# Side-chain changes in a nanobody against a glutaredoxin domain-containing protein

The target was a glutaredoxin domain-containing protein from Paenibacillaceae.

Target sequence: MSEINQKEPIQIYTIPTCSDCHFAKRYFNEQQIPFIEYNCEEDMKYAKEVLEMTGKQIVPTIVIQDKVFVGFAENLNEISKLLQ

Starting nanobody sequence: EVQLVESGGRLVRTGGSLRLSCAASGRTSSIKEMGWFRQAPGKEREVVAAIFWSNGLTWHADFVKGRFTISRDNAKNTVYLQMNSLKPEDTAVYYCAALDSPYSFDDEWRYWGQGTQVTVSS

Folding the sequences together gives this model.
């Protein structure tokens, strides 16, 4: 079982008009959970990274430890359990 | 494909309340998310609130949190924006918008209403 003390910050891939992305960032901020945001509109390499990881062109894409989530609101229950 | 019709915008006094409505028609079974945007003169359009169709979760921008509430009528494919404690800074054209797919890297919201003017006087 992985301990939650791994030092990797959460990575979130976003675009500015994505409300689910804003929802995710709000959630992490309110829980005081650090994350790194990759804005896919600012640099196409981040869009390519999402496509390579998931095969999909979907934001938010959220990397937590070794797990990748496509979408935030849809996965909220699983994400919250992982971050306990 | 999807048509959105807003209503309810008008002039209100500072501190007042207003409810906006947005009715969706057409291919509404494809809707994944609906939301409200606003645009004041000389400013970029900004997302105000959204509601996720699959689970009913809502999100509100920080600048309206505690004052505005998005909600939906399950039976009518209609969303509302209840606006309380209105300030002159809330003066803008308010747009209803809908998505029929998950967010893509280059996509904006697919469907837009014509907008409804909200003006908050001192």
């Amino acid at each position: 079982m992985s301990e939650i003390n791994q030092k990797e910050p959460i990575q979130i891939y976003t675009i500015p008009t994505c409300s689910d992305c804003h929802f995710a960032k709000r959630y992490f901020n309110e829980q005081q959970i650090p994350f790194i945001e990759y804005n896919c509109e600012e640099d196409m390499k981040y869009a390519k990274e999402v496509l390579e990881m998931t095969g999909k062109q979907i934001v938010p894409t959220i990397v937590i430890q070794d797990k990748v989530f496509v979408g935030f609101a849809e996965n909220l229950n699983e994400i919250s359990k992982l971050l306990q | 494909e999807v048509q959105l019709v807003e209503s309810g915008g008008r002039l209100v006094r500072t501190g007042g309340s207003l409810r906006l409505s947005c009715a969706a028609s057409g291919r509404t079974s494809s809707i994944k998310e609906m939301g409200w945007f606003r645009q004041a003169p000389g400013k970029e359009r900004e997302v105000v609130a959204a509601i996720f169709w699959s689970n009913g979760l809502t999100w509100h921008a920080d600048f309206v949190k505690g004052r505005f509430t998005i909600s939906r009528d399950n039976a009518k494919n209609t969303v509302y924006l209840q606006m309380n404690s209105l300030k002159p800074e809330d003066t803008a054209v308010y747009y209803c918008a809908a998505l029929d797919s998950p967010y893509s890297f280059d996509d904006e919201w697919r469907y837009w209403g014509q907008g409804t003017q909200v003006t908050v006087s001192s």

All structures were computer models, and the binding outcomes drawn from them were predicted rather than measured.

(1) With T58V and D107M applied, predicted binding was reduced relative to the starting design, the first parent. Binder Thr58 in CDR2 had only grazed target Phe23, and binder Asp107 in CDR3 had made no consistent contact. The variant could not be placed reliably on the target, and these sparse contacts did not explain the loss.

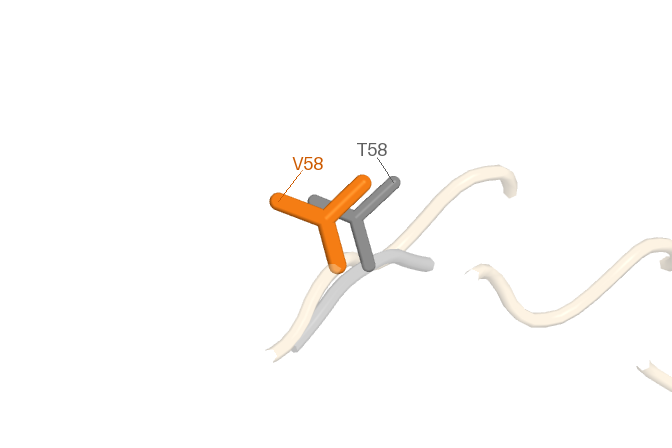
T58V is shown with the old side chain gray and the new one orange; target residues, blue in close-ups, are too distant to appear here. Only one of the repeated predictions is pictured each time, with dashes for its possible hydrogen bonds; only those that persist from model to model count as bonds in the text.

(2) Introducing P102L and S104I into CDR3 was predicted to lower binding sharply. Binder Pro102 had rested against target Ile58, while binder Ser104 had brushed target Ile15 and Gln57. No dependable binding geometry emerged. The bulkier side chains, or the loss of proline's rigidity, may have distorted the loop.

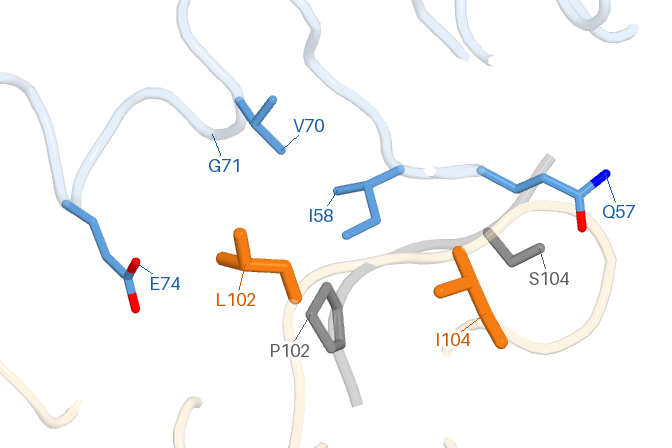
P102L and S104I are shown with target Gln57, Ile58 and Val70.

(3) A50Q and W59Y in CDR2 left the modelled hold on the target much looser than the parent's. Binder Trp59 had covered Ser19, His22 and Phe23 on a target helix, with binder Ala50 just reaching target Ser19. The variant's position was uncertain. A smaller ring may have covered the helix less well, or glutamine may have crowded it.

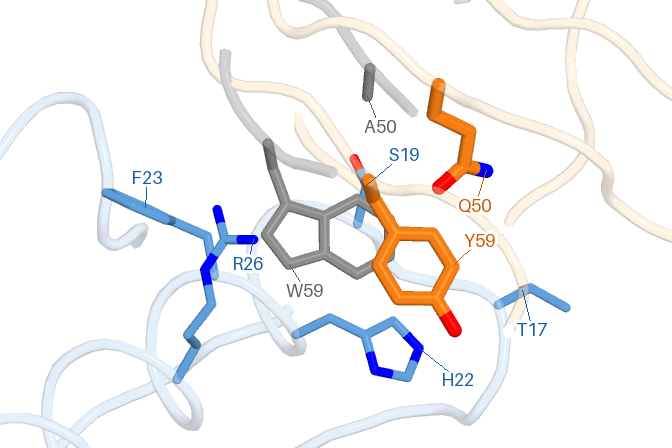
A50Q and W59Y are shown with target Ser19, His22, Phe23 and Arg26.

(4) With F105V applied in CDR3, computed binding was reduced. Binder Phe105 had sat in a largely nonpolar patch formed by target Cys40, Ala47, Val50, Gln57 and Val59. No reliable complex was obtained, but valine, although also hydrophobic, was probably too short to span this patch.

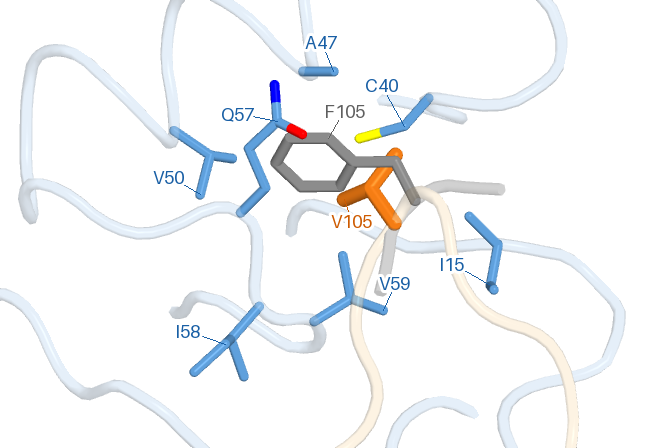
F105V is shown with target Cys40, Ala47, Val50, Gln57 and Val59.

(5) Introducing L57A into CDR2 lowered predicted binding. Binder Leu57 had lain against the ring of target Phe23. The model did not settle on a placement for the variant, but trimming leucine to a methyl group plausibly removed useful hydrophobic cover from that ring.

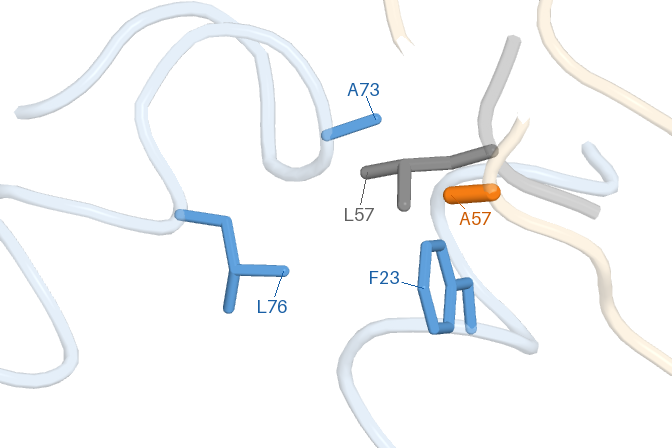
L57A is shown with target Phe23, Ala73 and Leu76.

(6) K32Y in CDR1 and Y103L in CDR3 left the predicted hold tighter, and this variant became the parent. Binder Tyr32 formed a hydrogen bond to target Glu74, where lysine had had no stable partner. Binder Leu103 gave up tyrosine's hydrogen bonds to target Ser19, but kept the packing against target Cys18 and Val59 and the backbone bond to the latter, and added target Ile15. Leucine may have suited these nonpolar neighbours better. Elsewhere, binder Phe105 reached target Leu51, and binder Asp106 hydrogen-bonded to target Gln57.

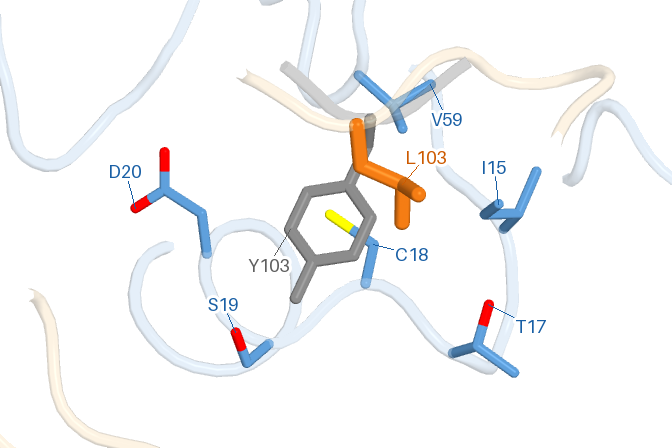
Y103L is shown with target Ile15, Cys18, Ser19 and Val59.

(7) With S104H and F105W applied in CDR3, predicted binding was enhanced, and both changes were carried forward. Binder His104 lost serine's hydrogen bond to the backbone of target Gln57, but lay against both that residue and target Ile58. Binder Trp105 exchanged target Val50, Leu51 and Val59 for Met44, while retaining Cys40, Ala47 and Gln57, including the backbone bond to Gln57. Taken with the valine result, this suggested that the patch favored a large ring, although neither change was tested alone.

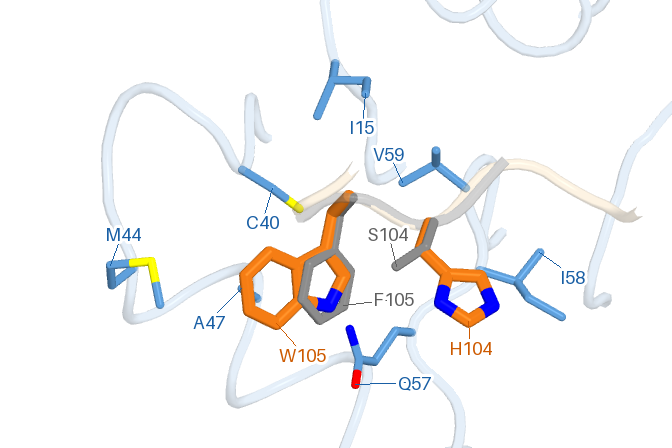
S104H and F105W are shown with target Cys40, Met44, Ala47, Gln57 and Ile58.

(8) Introducing W109D into CDR3 was predicted to raise binding greatly, and the variant became the parent. Binder Trp109 had hydrogen-bonded to the backbone of target Thr17, whereas Asp109 made no lasting contact. Binder Phe52, Ser54 and Pro102 gained packing against target Ser19, Glu74 and Val70, respectively. Target Gln57 lost its contact with binder His104 and its hydrogen bond to binder Asp106, and binder Trp105 left target Met44. Removing the bulky indole may have let the binder seat better, but the contacts showed no direct role for aspartate.

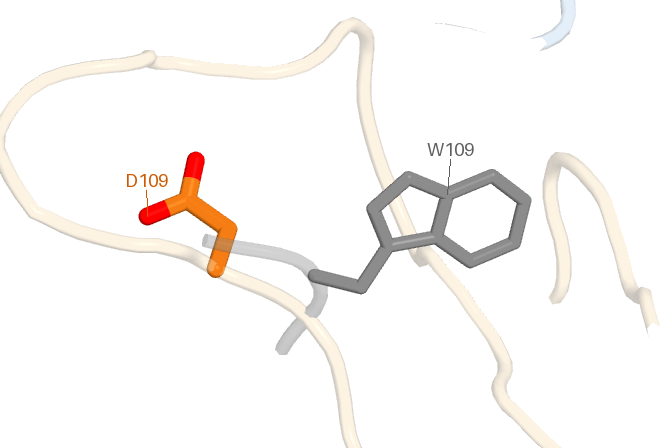
W109D is shown with the old binder overlaid on the new pose and no target residue near enough to draw.

(9) L103Y, restoring the starting CDR3 residue, left the computed hold much looser than the parent's. Binder Tyr103 lay against target Ile58 and Val70, abandoning leucine's site among target Ile15, Cys18 and Val59. The backbone bonds from binder position 103 to target Val59 and from binder Trp105 to target Gln57 disappeared, as did binder Asp106's packing there. Tyrosine had been accommodated in the starting design, so it apparently fitted poorly in the altered loop.

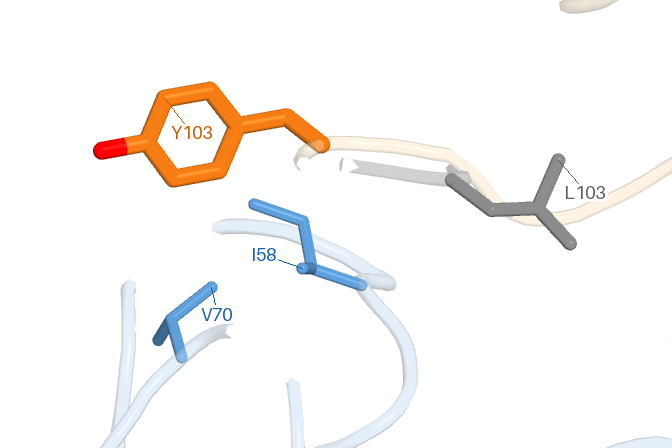
L103Y is shown with target Ile58 and Val70, with the old binder overlaid on the new pose.

(10) With F52E in CDR2 and P102V in CDR3 applied, expected binding was greatly reduced. Binder Phe52 had contacted target Ser19, Asp20, Phe23 and Ala73, and binder Pro102 had met target Ile58 and Val70. The variant gave no trustworthy arrangement. Glutamate may have been repelled by target Asp20, although losing the proline could also have contributed.

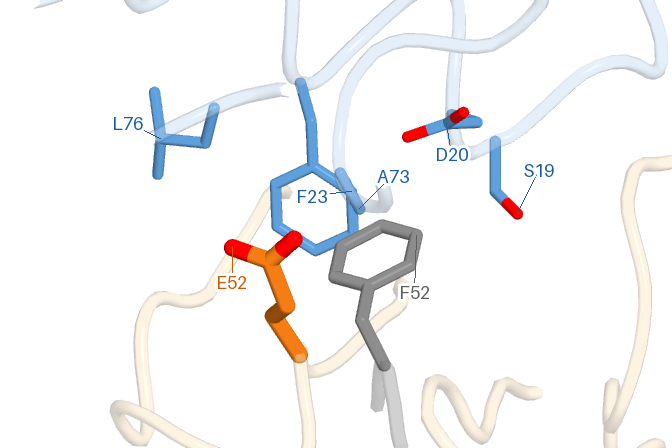
F52E is shown with target Ser19, Asp20, Phe23 and Ala73.

(11) Introducing Y32K into CDR1 left predicted binding about the same, and the parent was retained. Binder Lys32 lost tyrosine's hydrogen bond and packing with target Glu74. CDR3 contacts shifted, with binder Trp105, for example, trading target Ile15 and Ile58 for Met44. The tyrosine thus appeared dispensable, pointing to Y103L as the likelier source of the gain in variant 6.

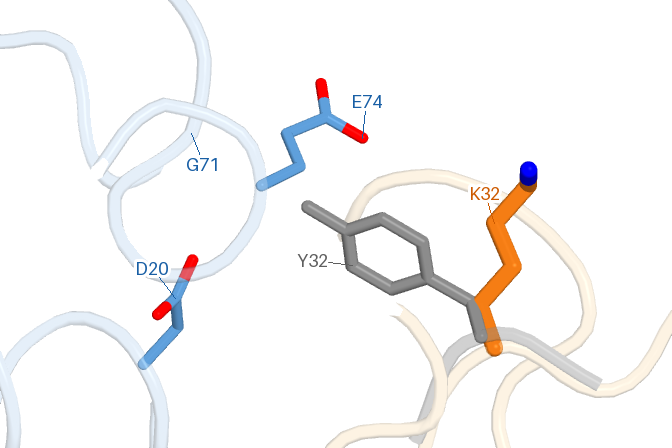
Y32K is shown with target Asp20, Gly71 and Glu74.

(12) E33N in CDR1 and N55I in CDR2 left the modelled hold far looser. Binder Glu33 had hydrogen-bonded to target Ser19, and binder Asn55 to the backbone of target Ala73. The new contacts could not be established. Isoleucine's side chain cannot form hydrogen bonds, and the shorter Asn33 may not have reached the serine, so either change could have been responsible.

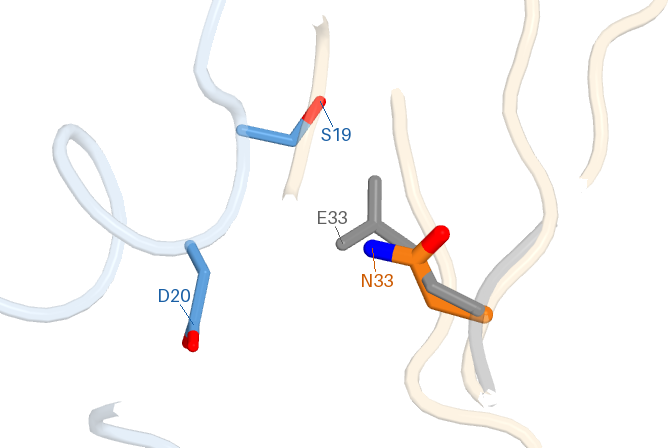
E33N is shown with target Ser19 and Asp20, with the variant overlaid on the parent's pose.

(13) With F52L and N55V applied in CDR2, predicted binding was greatly reduced. Binder Leu52 kept target Phe23 and Ala73 but lost Ser19 and Asp20. Binder Val55 lacked the bond to target Ala73 and only skimmed target Leu76. Binder Tyr32 moved its hydrogen bonding from target Glu74 to Asp20 and Ala73, while binder Ser54 and Trp59 lost packing against target Glu74 and Arg26, respectively. Hydrophobicity alone seemingly could not replace a flat ring and a polar amide.

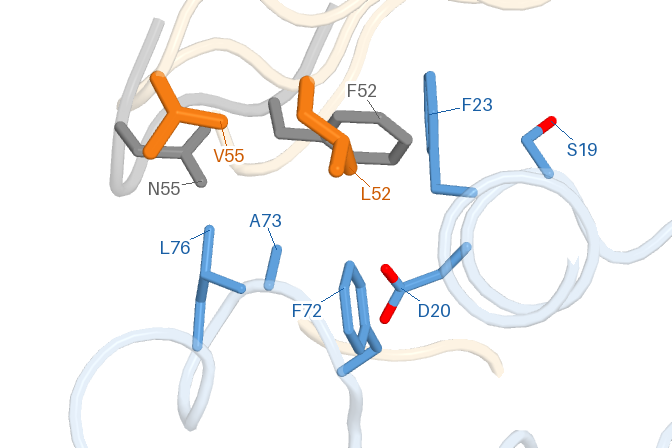
F52L and N55V are shown with target Ser19, Asp20, Phe23, Ala73 and Leu76.

(14) Introducing P102L alone into CDR3 lowered computed binding. Binder Leu102 still met target Ile58 and Val70, but binder Trp105 lost target Ile15, Ile58 and Val59. New contacts from binder His104, Trp105 and Asp107 to target Gln57, Met44 and Ile15, respectively, evidently did not compensate. Proline's constrained backbone probably helped position the rest of the loop.

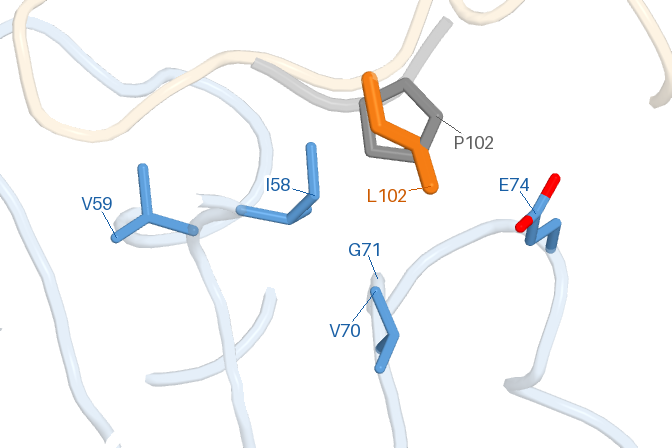
P102L is shown with target Ile58, Val59 and Val70.

(15) F52N and W59R in CDR2 left the predicted hold much looser than the parent's. Binder Phe52 and Trp59 had both leaned on target Phe23, with the tryptophan also covering target His22 and Arg26. No convincing complex resulted. The polar replacements probably removed aromatic packing from this helix, and arginine may also have been repelled by target Arg26.

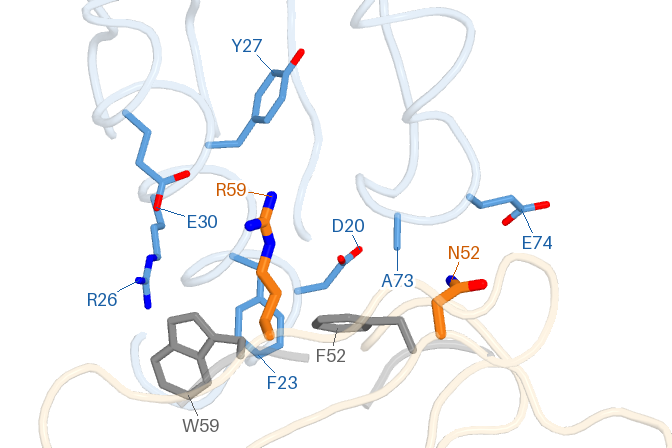
F52N and W59R are shown with target Asp20, Phe23, Arg26 and Ala73.

(16) With N55M applied in CDR2, expected binding was reduced. Binder Met55 made only glancing contact with target Ala73 and Asn77, losing asparagine's hydrogen bond to the Ala73 backbone, and binder Ser54 no longer packed against target Glu74. This isolated change suggested that the short amide mattered, consistent with the paired isoleucine and valine changes.

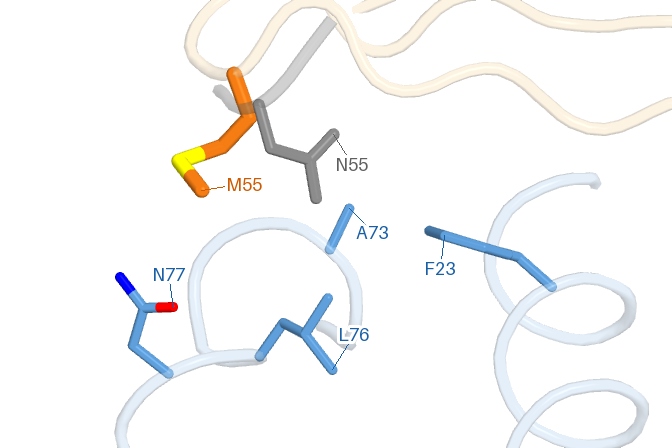
N55M is shown with target Phe23, Ala73, Leu76 and Asn77.

(17) Introducing F52Y and S54T into CDR2 was predicted to lower binding. Binder Tyr52 kept most of phenylalanine's packing and hydrogen-bonded to target Ser19 and the Asp20 backbone, while binder Lys65 gained a salt bridge to target Glu30. However, binder Thr54 lost serine's packing against target Glu74 and its hydrogen bond to that residue's backbone, and CDR3 shed some packing against target Gln57, Ile58 and Val70. These losses apparently outweighed the added bonds, though neither change could be singled out.

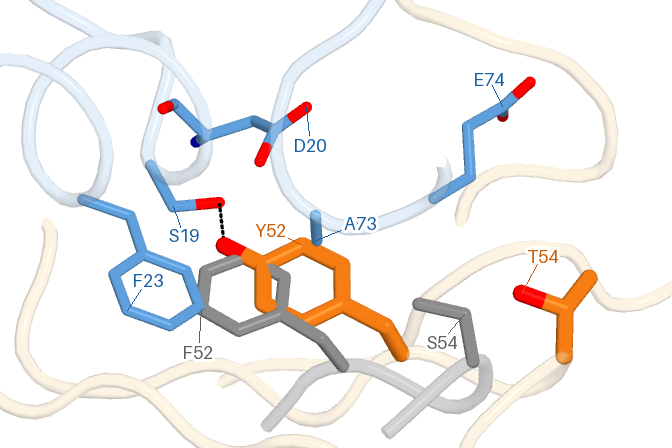
F52Y and S54T are shown with target Ser19, Asp20, Phe23, Ala73 and Glu74.

The best design overall was variant 8, which carried K32Y, Y103L, S104H, F105W and W109D and was predicted to bind far better than the starting design.

Final sequence: EVQLVESGGRLVRTGGSLRLSCAASGRTSSIYEMGWFRQAPGKEREVVAAIFWSNGLTWHADFVKGRFTISRDNAKNTVYLQMNSLKPEDTAVYYCAALDSPLHWDDEDRYWGQGTQVTVSS

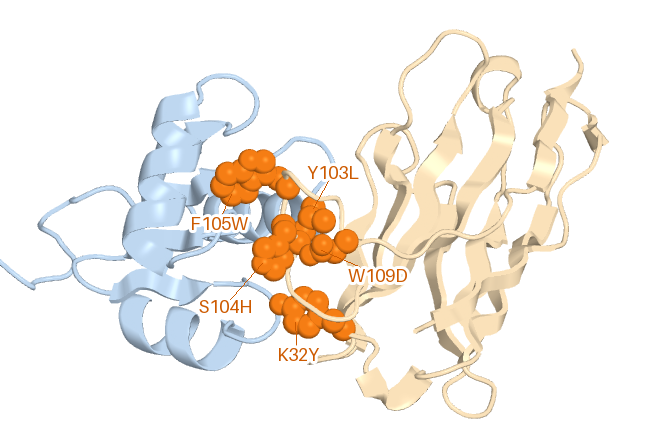
The final complex is shown with the target pale blue, the binder pale orange and the side chains that differ from the start as orange spheres.

For this target, the predictions favored a CDR3 that paired its backbone with target Gln57 and Val59 and filled the adjoining nonpolar surface. That meant proline at binder position 102, leucine at 103 and a large aromatic at 105, where tryptophan was tested only alongside His104. Aspartate was strongly preferred to tryptophan at binder position 109, while position 32 accepted tyrosine or lysine.

Around target Phe23, the models favored hydrophobic cover from binder Phe52, Leu57 and Trp59, although only the leucine was tested alone. They also favored a short amide at binder position 55 for the backbone of target Ala73. The best design kept polar links from binder Glu33, Ser54 and Asp62 to target Ser19, Glu74 and Arg26, respectively. The predictions argued against shrinking binder residues 57 or 105, replacing the CDR2 aromatics with charged residues, making position 55 hydrophobic, removing Pro102, or returning tyrosine to position 103 in the final loop.